Changes to a minibinder against a DUF1659 protein

The target is a DUF1659 domain-containing protein from Clostridiaceae.

Target sequence: MTVSQELQTKELILTFTRLNDQGKNVGELRRIKNFKVTALAEDIHEVAMLIADLSEQTFEGVSVQETSKIQLV

Starting binder sequence: NEEEDEKETERIIAQIFINAIRKGELTLSISVKYVLLFSKVFKMSPEHIINILESVFEGAYGGGPYAIKYLKKKFKKDPKEIKKEVEKEIKKLQ

All structures here are computed, and every verdict on binding is a prediction rather than a measurement.

Round 1 makes the change D5T, and predicted affinity holds about level. In binder helix 1, threonine still rests against target K33 but cannot form the aspartate's salt bridge, so that charge pair seems dispensable. The starting design remains the running best.

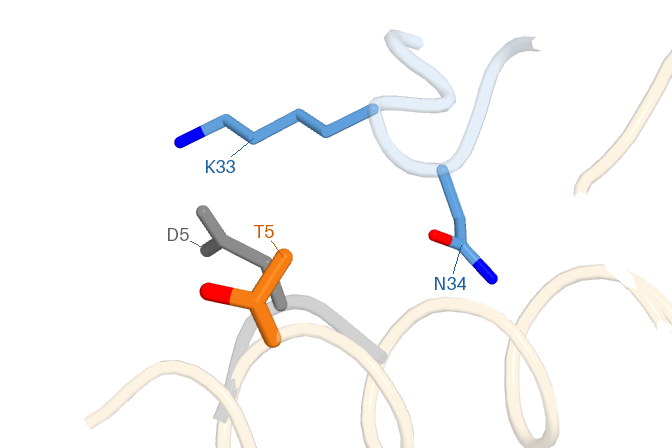
D5T beside target K33 and N34, with the old side chain in gray, the new one in orange and target residues in blue. Only one of the repeated predictions is pictured each time, with dashes for its possible hydrogen bonds; a bond that most other predictions lack is treated as absent in the text.

Round 2 combines K40R and S55E, and predicted affinity rises sharply. In helix 2, K40 only grazes the target, whereas R40 forms a salt bridge with target D43. Position 55, in helix 3, has no lasting contact either way. Helix 1 trades some contacts for others, with binder E8, I12 and Q15 now meeting target R30, I51 and L54, respectively. The arginine's bridge is a plausible cause, but neither change is tested alone. Both enter the running best.

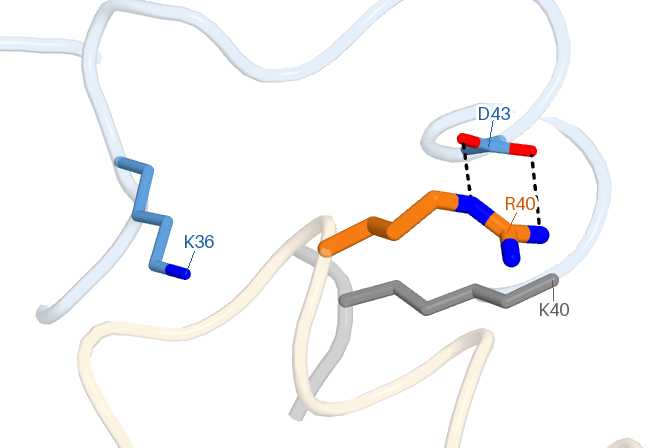
K40R with target K36 and D43.

With D5W and V41Y in round 3, predicted affinity falls. W5 lies against target N34 instead of K33. Y41, in helix 2, keeps valine's contacts with target F35, K36, D43 and V47 and adds a hydrogen bond to target E46. However, the binder shifts and loses the helix 1 contacts gained in round 2, perhaps to accommodate the added bulk. Neither change is kept.

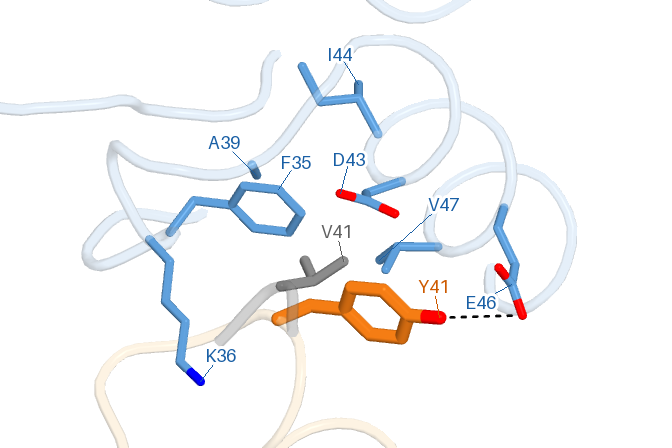
V41Y among target F35, K36, D43, E46 and V47.

Round 4 tries H48N, and predicted affinity falls steeply. Neither residue at this helix 3 position holds a contact with the target, yet the same helix 1 contacts give way to others. An indirect effect through the binder's fold is possible. H48 stays.

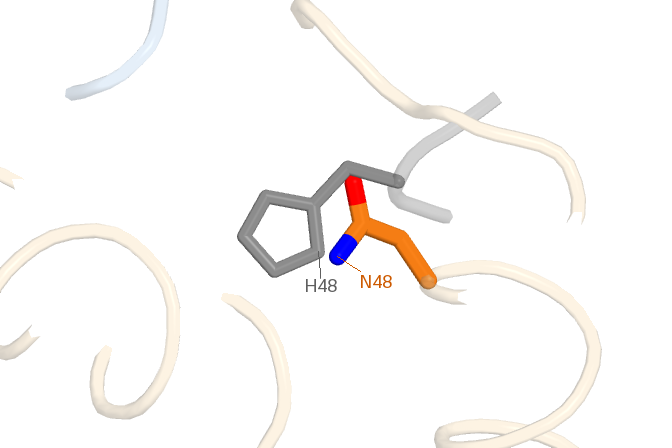
H48N, with the old binder overlaid on the new pose and no target residue near enough to draw.

Round 5 introduces I12R, which brings a large fall in predicted affinity. I12, in helix 1, nestles against target I32 and I51, and with arginine the binder cannot be placed reliably. This nonpolar patch probably rejects a long, charged side chain. The change is dropped.

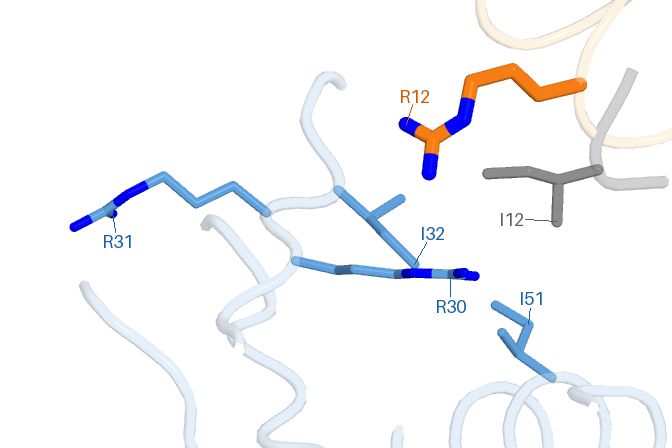
I12R with target R30, R31, I32 and I51.

F42Y, in round 6, leaves predicted affinity about the same. In the loop after helix 2, tyrosine preserves phenylalanine's packing against target F35 and V47 and also reaches target I32 and N34. Either aromatic ring seems sufficient, and the running best keeps F42.

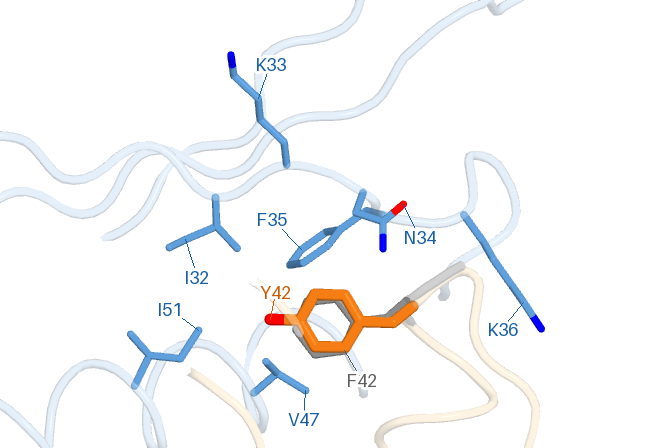
F42Y among target I32, N34, F35 and V47.

Round 7 pairs D5S with K33M, and predicted affinity hardly moves. S5 only brushes target K33, where aspartate made closer contact. In helix 2, replacing the binder's own K33 removes a salt bridge to target E46. Neither contact appears essential, but the pair is not carried forward.

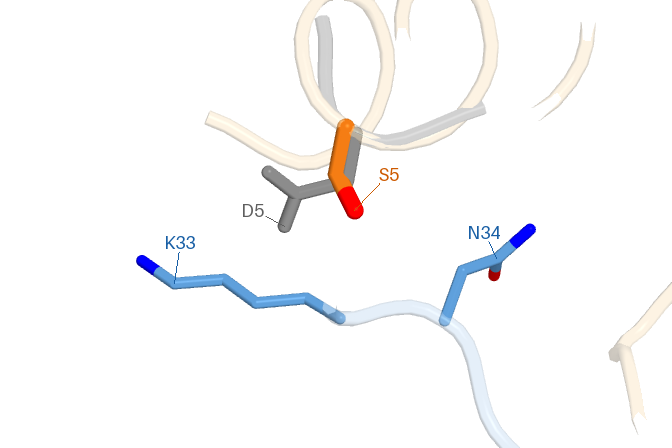
D5S near target K33 and N34.

Round 8 makes K23R and F42R, and predicted affinity falls a long way. In helix 1, position 23 switches its salt bridge from target D53 to E56. R42 hydrogen-bonds to the backbone of target K33 but gives up target V47. The binder moves, and its I12 leaves target I32 and I51. Putting a charge in place of a ring on a nonpolar surface may be the cost, though the changes are not separated. Both are discarded.

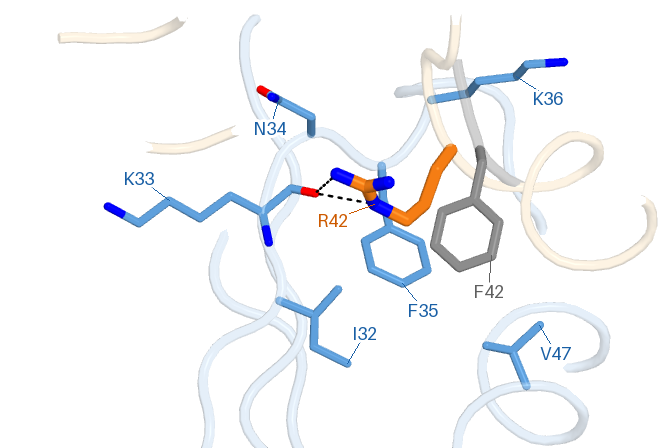
F42R with target K33, N34, F35 and V47.

After I12V and K43Q in round 9, predicted affinity is essentially unchanged. The shorter V12 retains target I51 but loses target I32. Q43, in the loop after helix 2, keeps the backbone hydrogen bond to target N34 and the packing along target N34 to K36, and adds a hydrogen bond to the backbone of target F35. A bond between backbones needs no particular side chain, which may explain the tolerance. The running best stands.

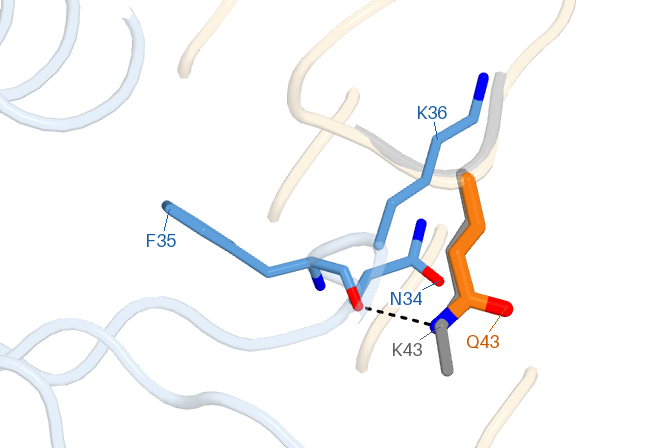
K43Q alongside target N34, F35 and K36.

Round 10 tests N19R, and predicted affinity rises. In helix 1, asparagine hydrogen-bonds to target D53 and leans on target L54. Arginine keeps that packing while engaging D53 through both a salt bridge and a hydrogen bond to its backbone. Its reach and positive charge likely suit this acidic spot. N19R joins the running best.

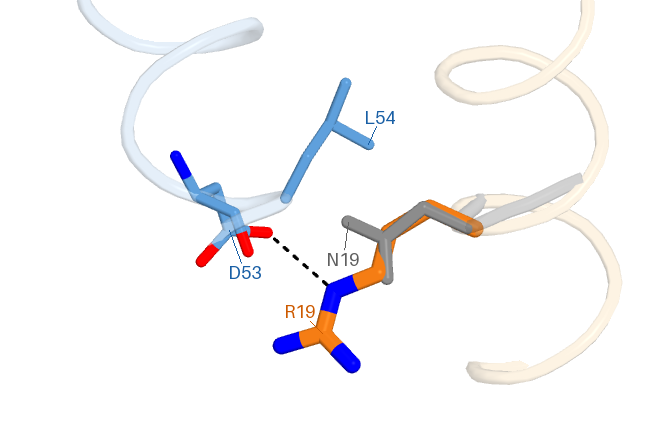
N19R beside target D53 and L54.

Round 11 brings K33I, and predicted affinity falls. The binder loses its salt bridge to target E46, and isoleucine finds no lasting contact in exchange. Methionine lost that bridge without evident cost in round 7, alongside D5S, so the trouble may lie partly in how a beta-branched residue fits helix 2. Binder K33 is retained.

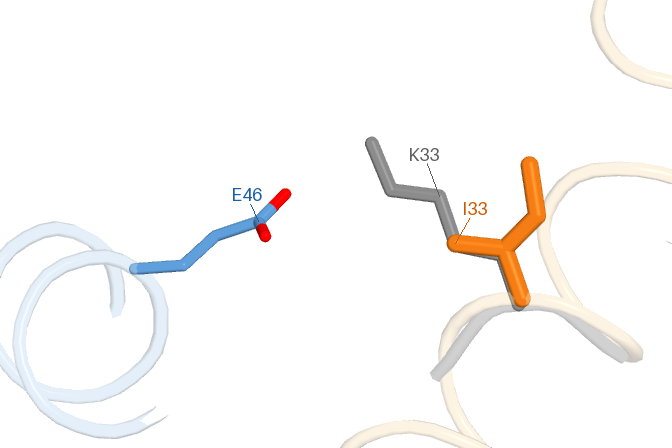
Binder K33I with target E46.

In round 12, E6Q and K43Q together produce a steep fall in predicted affinity. In helix 1, E6 scarcely reaches target N34, while Q6 packs against it and forms a hydrogen bond. Q43 keeps its backbone bond but loses target F35, and helix 1 loses packing against target L50, I51 and L54. The earlier tolerance of K43Q points toward E6Q or the combination, although the background differs. Neither is adopted.

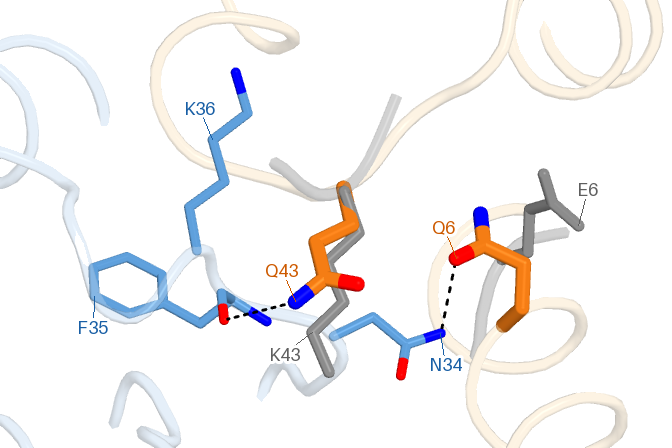
K43Q and E6Q with target N34, F35 and K36.

Round 13 tries Y66E, and predicted affinity falls heavily. Neither side chain at this helix 4 position makes a sustained target contact, so the contacts do not explain the result. Tyrosine may support the binder's fold, and it stays.

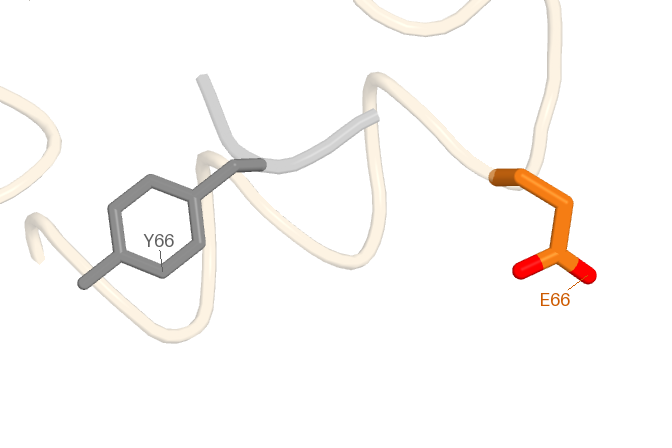
Y66E, with the old binder overlaid on the new pose and no target residue within drawing range.

With V41P in round 14, predicted affinity falls sharply. Valine sits against target F35, D43 and V47 and shares a backbone hydrogen bond with target K36, whereas the proline variant has no dependable modelled placement. Proline lacks an amide hydrogen and constrains the backbone, which could distort the end of helix 2. V41 remains.

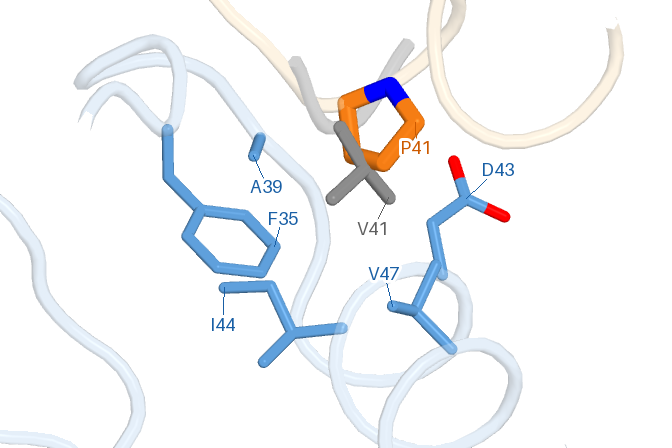
V41P among target F35, A39, D43, I44 and V47.

Round 15 makes R19L, with little effect on predicted affinity. Leucine loses the polar bonds to target D53 but packs against both that residue and target L54. Packing may compensate, so the gain in round 10 need not depend on charge. The running best keeps R19.

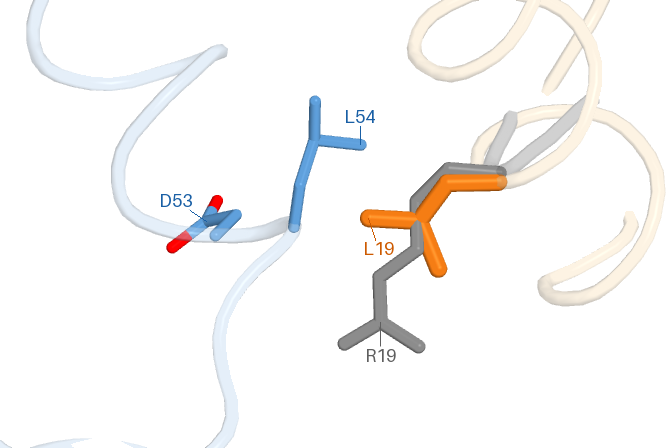
R19L beside target D53 and L54.

V41N follows in round 16, and the fall in predicted affinity is large. No convincing bound arrangement emerges. Asparagine is close to valine in size, so its polarity is probably a poor match for target F35 and V47. The change is set aside.

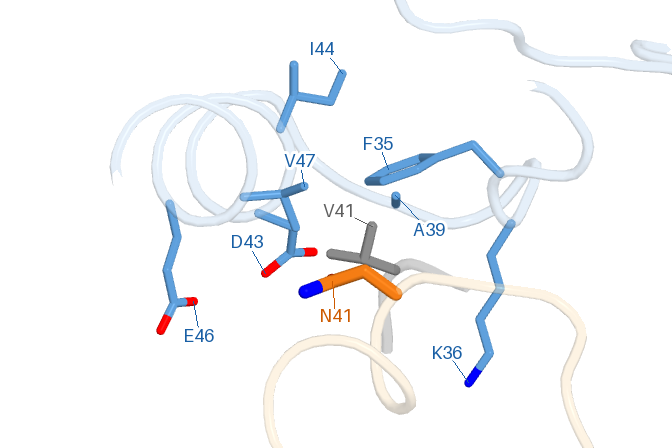
V41N with target F35, K36, D43 and V47.

Round 17 combines S39D and M44R, and predicted affinity stays roughly steady. In helix 2, D39 keeps the backbone hydrogen bond to target K36 and adds a salt bridge to it. In the following loop, M44 skims target N34 and K36, while R44 makes no persistent contact. The extra charge pair brings no evident net benefit, and neither change is kept.

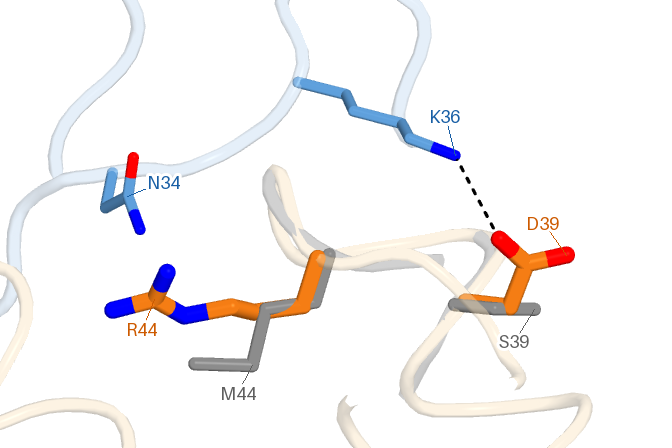
S39D and M44R near target N34 and K36.

Round 18 tests V41Y alone, and predicted affinity falls markedly, far below that of the running best. Tyrosine again keeps valine's contacts and bonds to target E46, but the binder shifts and helix 1 loses packing against target L50, I51 and L54. This change is therefore harmful without D5W, probably because the ring is too large for the site. It is rejected.

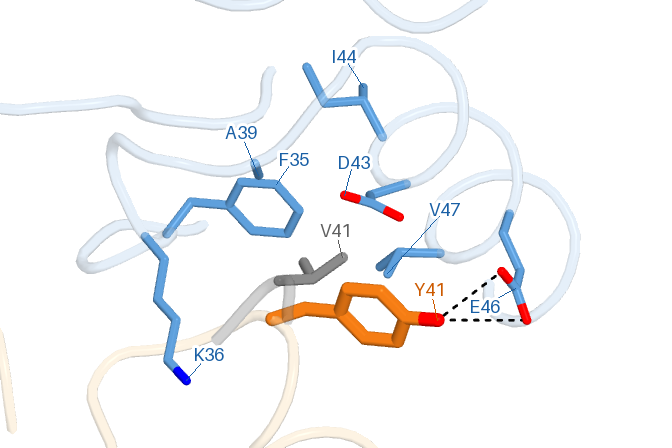
V41Y with target F35, D43, I44, E46 and V47.

The best design overall comes from round 10 and carries K40R, S55E and N19R. Its predicted affinity is far above that of the start, and its interface is modelled with confidence.

Final binder sequence: NEEEDEKETERIIAQIFIRAIRKGELTLSISVKYVLLFSRVFKMSPEHIINILEEVFEGAYGGGPYAIKYLKKKFKKDPKEIKKEVEKEIKKLQ

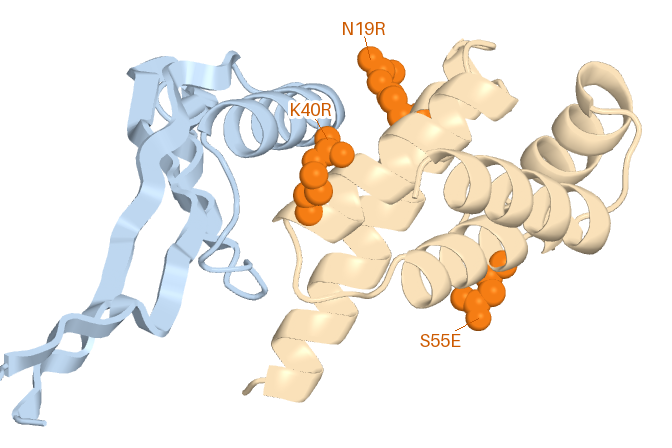
The whole final complex, with the target in pale blue, the binder in pale orange and side chains that differ from the start as orange spheres.

The predictions favor a binder that covers the target's nonpolar I32, F35, V47, L50, I51 and L54, using binder I12, I16, Y34, L37, F38, V41 and F42. Binder position 41 does best with compact, nonpolar valine, position 42 accepts phenylalanine or tyrosine, and position 12 appears to accept isoleucine or valine. The backbone at binder positions 39, 41 and 43 holds the target loop at N34 and K36.

Around this core, the predictions favor binder R40 facing target D43, tested only together with E55, and arginine or leucine at binder position 19 beside target D53 and L54. In the binder, they argue against arginine at 12 and probably 42, tyrosine, proline or asparagine at 41, and isoleucine at 33, as well as H48N and Y66E away from the interface. An added hydrogen bond or salt bridge is not expected to help when it comes at the expense of helix 1's nonpolar packing.